User: An isoleucine sits near the end of a target helix, just ahead of two glycines, with the binder nestled against it. What are we looking at?

Advisor: A DUF1476 domain-containing protein from Alphaproteobacteria, facing a 92-residue helical minibinder. All structures and binding effects here are computed, and nothing has been measured.

User: Here are the sequences.

Target: MTSFDRREEAFEAKFAHDEENAFKVRAHALRMLGLWAADKLGETGKAAEDYARSLIDADIGGTPEAAFNKLVLDLSGCGVDAKQIREKRDALFATAQRAPD

Starting binder, our current lead: SLSREELIRRVLELVRRYRGEVAEKLGGIKPETVVKAFRRIVQHLSEEQLRELLEVGRRGSPERVVDVMYRLILMFQVYRDDLEAFRRRLAQ

A model of the two together, with the target as the first chain:
Amino acid sequence: MTSFDRREEAFEAKFAHDEENAFKVRAHALRMLGLWAADKLGETGKAAEDYARSLIDADIGGTPEAAFNKLVLDLSGCGVDAKQIREKRDALFATAQRAPD
Amino acid sequence: SLSREELIRRVLELVRRYRGEVAEKLGGIKPETVVKAFRRIVQHLSEEQLRELLEVGRRGSPERVVDVMYRLILMFQVYRDDLEAFRRRLAQ
């Protein structure tokens, strides 16, 4: 029996509810971080939502550091340095991990 | 039988075929992001796992194929900082 078991029930069991929740918690934390960054960039409404989605895209499509590196680059002209970004990220991820329903 | 490189090419072709539906399940991200993610994921799959993913593509319903790809991205993201854990979870 492999990780790609062809039987639908067995495969769904391998991808338990907990992994899906962890992904969603991470995505929520990244959305909040992206909205925080959008505010620093002066973006509102749809532009802010689009920015937050672009951060999630970078996270899914890139290396483990891709979202962080994108924030450093995008905020470089806003008086926000890597330390401030790291601190905000850590606070938001800690909050997301501590607040299950 | 097919080389590892050819198995990867075929898996990525399968991924490109379904990238839009997978992107929708991931909350409306760009379809190209799904392909980017799978370029990394396939580097951590065994030849047996690559062949089995292609078998899902041949025999499974479109819905099944999309679900398998969606869940592989979810798992890779959960274990992104510990690829040994990713590989162990796949083996379960």

The first round pairs R40V with R89F. Binder Arg40 hydrogen-bonds to the backbone of target Gly62, and binder Arg89 forms a salt bridge with target Glu19. How should the variant rank?

Advisor: Far below the current lead, by prediction. Val40 loses touch with the target, and Phe89 rests on target Phe11. Neither side chain can replace arginine's polar bonds, though their shares of the loss are unclear.

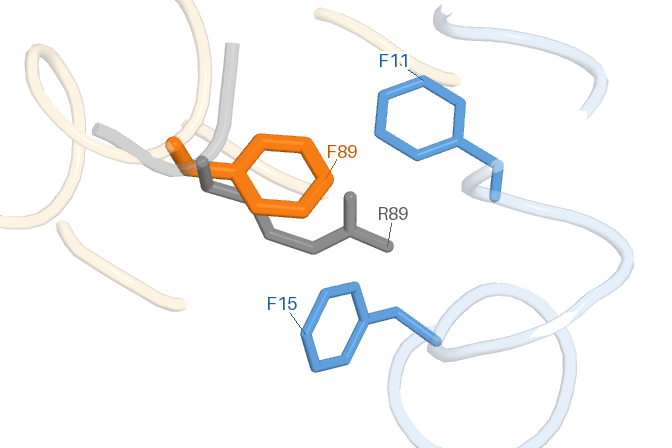
R89F near target Phe11 and Phe15, with the old side chain overlaid in gray, the new one orange and the target blue. Dashes in these pictures mark polar contacts in a single prediction; the text goes by what most predictions agree on, which may be fewer bonds.

User: Binder Val78 lies against target Glu19. Could V78Y boost binding?

Advisor: No, predicted binding stays level. The ring also reaches target Ala22, but binder Tyr79 loses its hydrogen bond to Glu19, perhaps offsetting that.

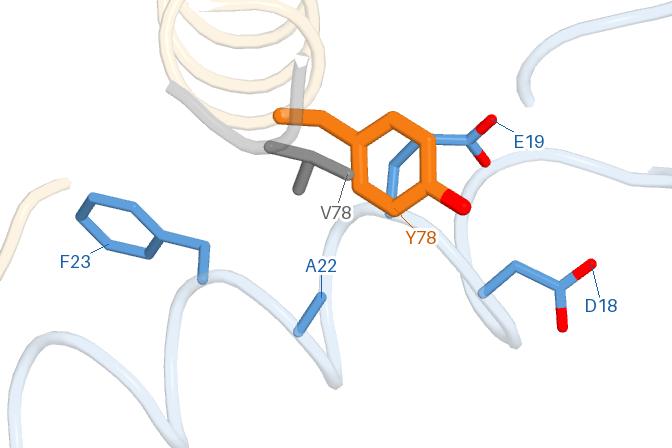
V78Y with target Glu19 and Ala22.

User: Binder Leu26 and Leu74 both touch target Phe23, and Leu74 also meets Glu20. What's the likely effect of L26W with L74M?

Advisor: A large predicted loss. Both keep their partners and Trp26 adds target Ile60, but the binder shifts and its Tyr70 stops hydrogen-bonding to Glu20. The new shapes may fit poorly around Phe23.

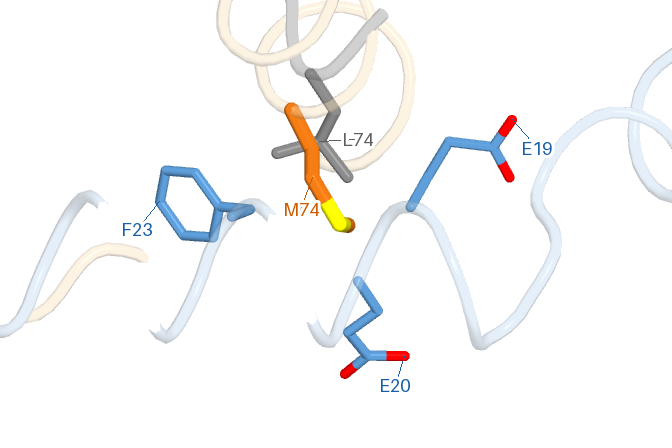
L74M with target Glu20 and Phe23.

User: The backbone of binder Leu90 hydrogen-bonds to target Ser3. Where does L90Y rank?

Advisor: Far below the current lead in predicted binding. Tyr90 finds no lasting partner, and the binder moves, losing contacts with target Phe4 and Phe23. The bulky ring may disturb its seating.

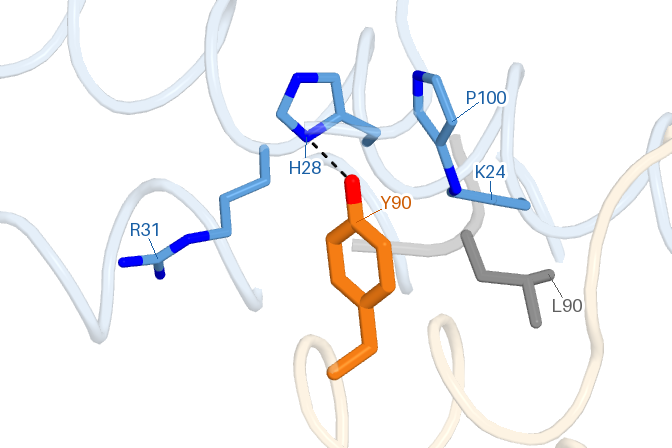
L90Y, old binder overlaid, near target Lys24, His28 and Arg31.

User: Could L53E with L90M help? Binder Leu53 grazes target Phe4, and Leu90 has that Ser3 bond.

Advisor: No, binding is expected to stay level. Glu53 makes no stable contact, and Met90 only brushes target Lys14 and Phe15. The Ser3 bond goes here too, so it seems dispensable.

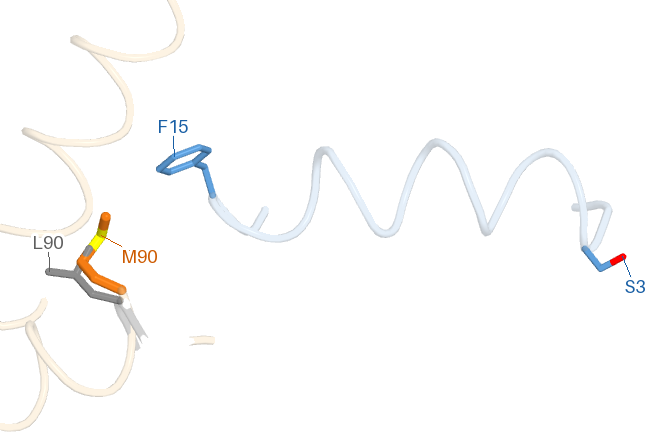
L90M with target Ser3 and Phe15.

User: Binder Glu48 has no regular partner on the target. What does E48K do?

Advisor: Likely no real change in predicted binding. Lys48 also stays clear of the target, which probably makes the charge reversal harmless.

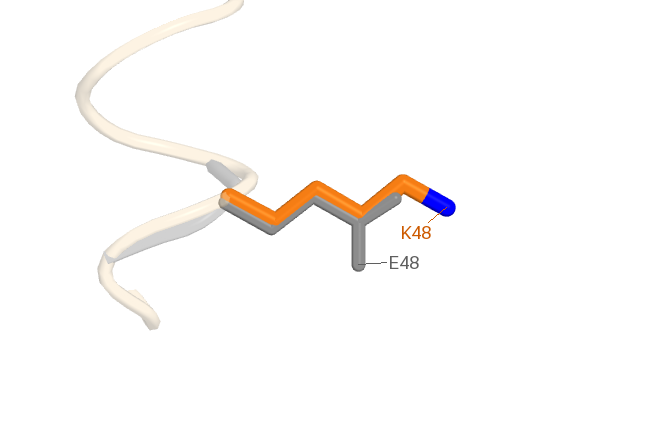
E48K, old binder overlaid, with no target residue close enough to draw.

User: Next come V56N and R80D. Binder Val56 skims target Phe4. Binder Arg80 salt-bridges target Asp59, bonds to nearby backbone and lies against Arg26 and Pro64. How does the pair rank?

Advisor: Far below the current lead, and the prediction yields no reliable arrangement of the complex. Asp80 would plausibly repel Asp59, although Asn56 could also unsettle the binder's fold.

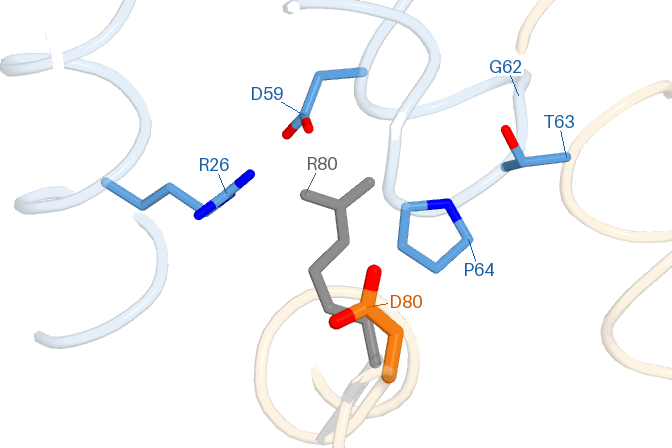
R80D laid onto the earlier pose, near target Arg26 and Asp59.

User: Binder Lys36 rests on target Gly61. Could K36Q strengthen binding?

Advisor: Yes, a gain is predicted, and this becomes the current lead. Gln36 still touches Gly61, while binder Gly27 and Gly28 gain backbone hydrogen bonds to target Arg53. The neutral side chain may let that neighboring loop settle, but the local contact doesn't explain the gain.

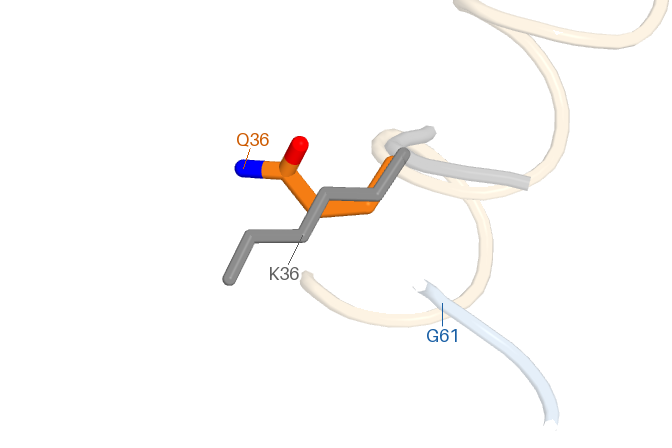
K36Q beside target Gly61.

User: What should R40E with R80Q do? Those binder arginines hold target Gly62 and Asp59, respectively.

Advisor: The prediction is a large loss. Glu40 lets go, Gln80 keeps only target Pro64, and the Arg53 bonds vanish. Glutamate cannot donate a hydrogen bond to backbone, and glutamine cannot form a salt bridge, so either could be responsible.

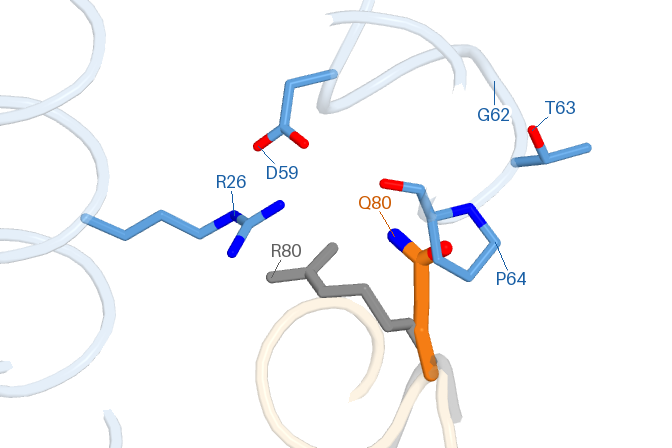
R80Q with target Arg26, Asp59 and Pro64.

User: Binder Gln77 touches target Ile60, and Val78 touches Glu19. Where does Q77N with V78Y rank?

Advisor: Above the current lead in predicted binding, so both edits carry forward. Asn77 lightly touches target Phe23, Arg26 and Asp59, Tyr78 covers Glu19 and Ala22, and binder Arg89 gains a salt bridge to Glu12. V78Y alone was neutral on the earlier design, so the shorter Asn77 may matter, but it is never tried separately.

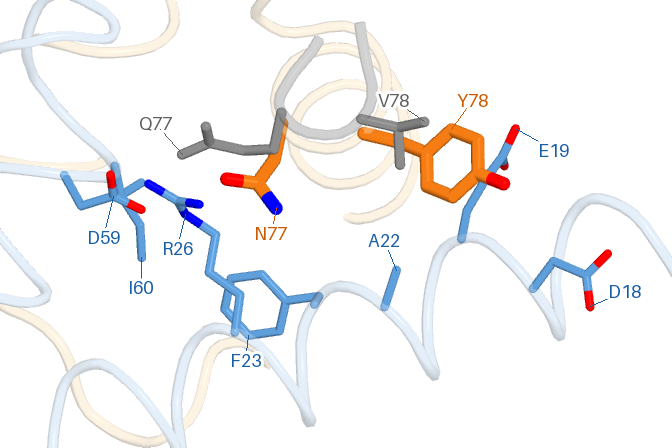
Q77N and V78Y with target Glu19, Ala22, Phe23 and Asp59.

User: Binder Ile29 leans on target Ile60. Could I29V improve things?

Advisor: No, computed binding holds steady. The smaller valine just grazes target Ile56, Asp57 and Ile60, suggesting tight packing here is optional.

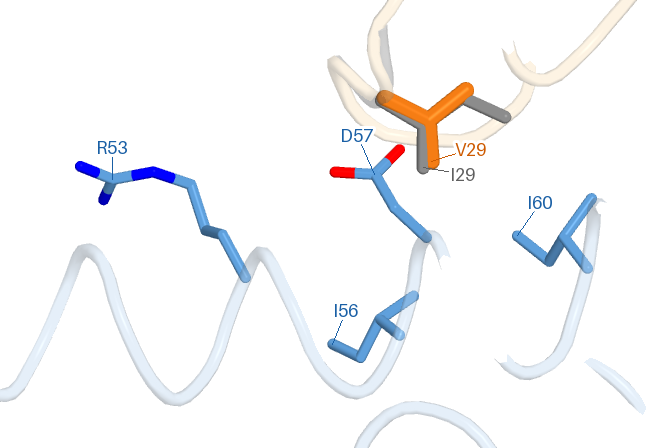
I29V with target Ile56, Asp57 and Ile60.

User: Binder Leu74 lies across target Glu20 and Phe23. What's the likely effect of L74K?

Advisor: A predicted loss. Lys74 keeps both contacts and adds a salt bridge to Glu20, but binder Tyr70 no longer packs there. Burying a charge beside Phe23 may cost more than the bridge returns.

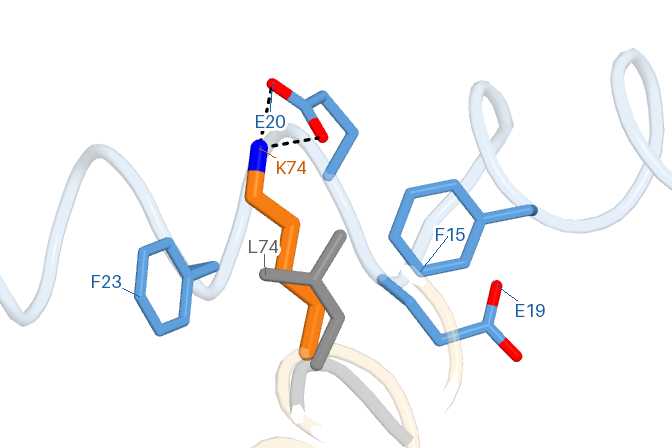
L74K with target Glu20 and Phe23.

User: Binder Lys30 bonds through its backbone to target Asp57, and binder Tyr70 hydrogen-bonds to Glu20. How does K30L with Y70F rank?

Advisor: Level with the current lead, by prediction. Leu30 keeps the backbone bond, and Phe70 still rests on Glu20, so the lysine charge and tyrosine hydroxyl appear expendable.

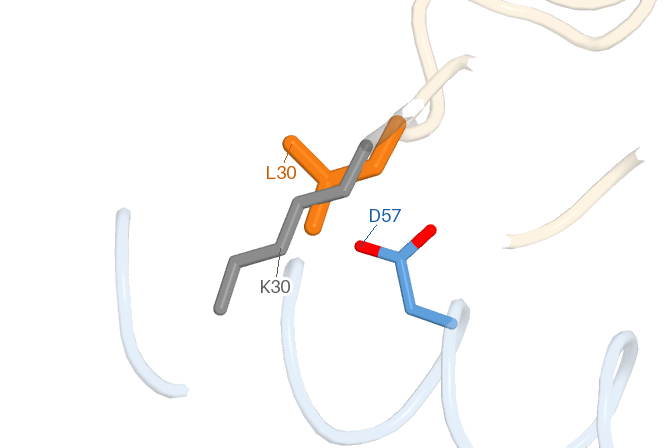
K30L beside target Asp57.

User: Could L74H with R89Y boost binding? Binder Leu74 covers target Glu20 and Phe23, while Arg89 bridges Glu12 and Glu19 and touches Phe15.

Advisor: No, a large drop is predicted. His74 keeps only Phe23, Tyr89 moves to target Arg7 and Lys14, and binder Tyr70 leaves Glu20. A polar ring may be a poor stand-in for leucine, though Tyr89 could contribute.

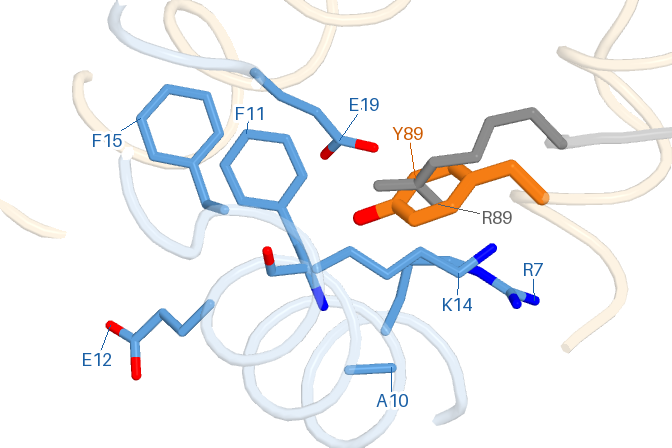
R89Y with target Arg7, Glu12, Lys14 and Glu19.

User: What about K30E with R89A? Binder Lys30 has its backbone bond to target Asp57, and Arg89 has those salt bridges.

Advisor: Likely no real change in computed binding. Glu30 keeps the backbone bond, while Ala89 loses contact. Arg89's bridges therefore seem optional, and the earlier losses may reflect the aromatic replacements or their companion edits.

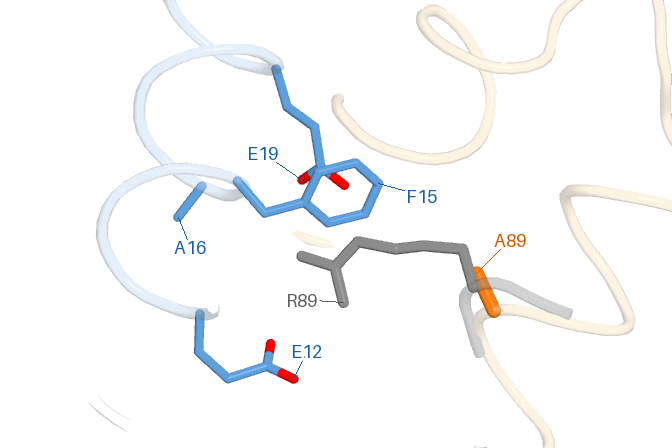
R89A with target Glu12, Phe15 and Glu19.

User: Binder Ala37 sits on target Ile60, and Arg40 bonds to Gly62. How does A37P with R40H rank?

Advisor: Far below the current lead in the prediction. Pro37 only skims target Ile60 and Gly61, and His40 makes no lasting contact. Proline may distort the helix, and histidine is probably too short to reach Gly62.

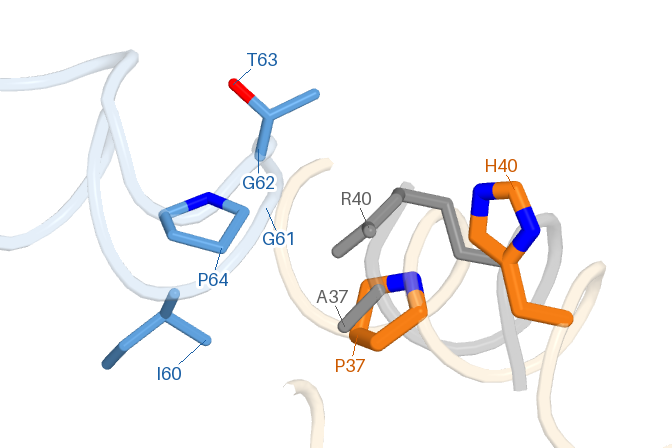
A37P and R40H with target Ile60, Gly61 and Gly62.

User: Which design comes out best, and what does this target want?

Advisor: The one carrying K36Q, Q77N and V78Y, which is predicted to bind far better than the start, with a confidently modelled interface.

Final binder: SLSREELIRRVLELVRRYRGEVAEKLGGIKPETVVQAFRRIVQHLSEEQLRELLEVGRRGSPERVVDVMYRLILMFNYYRDDLEAFRRRLAQ

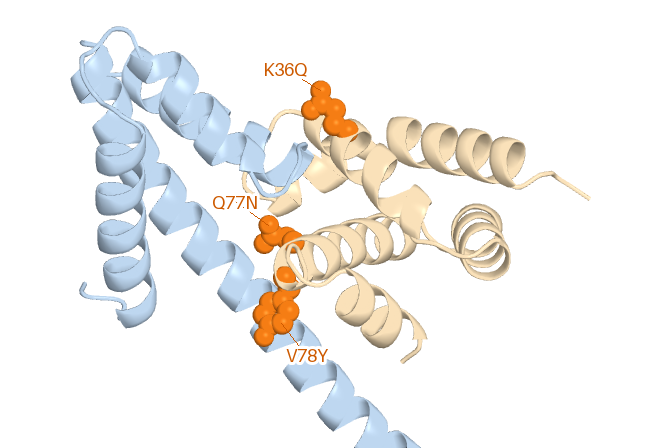
The whole final complex, target pale blue and binder pale orange, with changed side chains as orange spheres.

The predictions favor moderately sized nonpolar side chains around target Phe23 and Ile60: binder Leu26, Leu74, Ala37, and isoleucine or valine at 29. Polar contacts surround them, with binder Thr33 and the backbone at 30 holding target Asp57, Arg40 reaching Gly62, and Arg80 pairing with Asp59. Every variant replacing either arginine is predicted to bind far worse, though each includes another edit.

They also favor glutamine at binder position 36, and Asn77 together with Tyr78, while positions 30, 48 and 89 tolerate some change. They argue against lysine at 74 and tyrosine at 90 and, less certainly because the edits were paired, against tryptophan at 26, proline at 37, methionine or histidine at 74, an acid at 80 and aromatic rings at 89.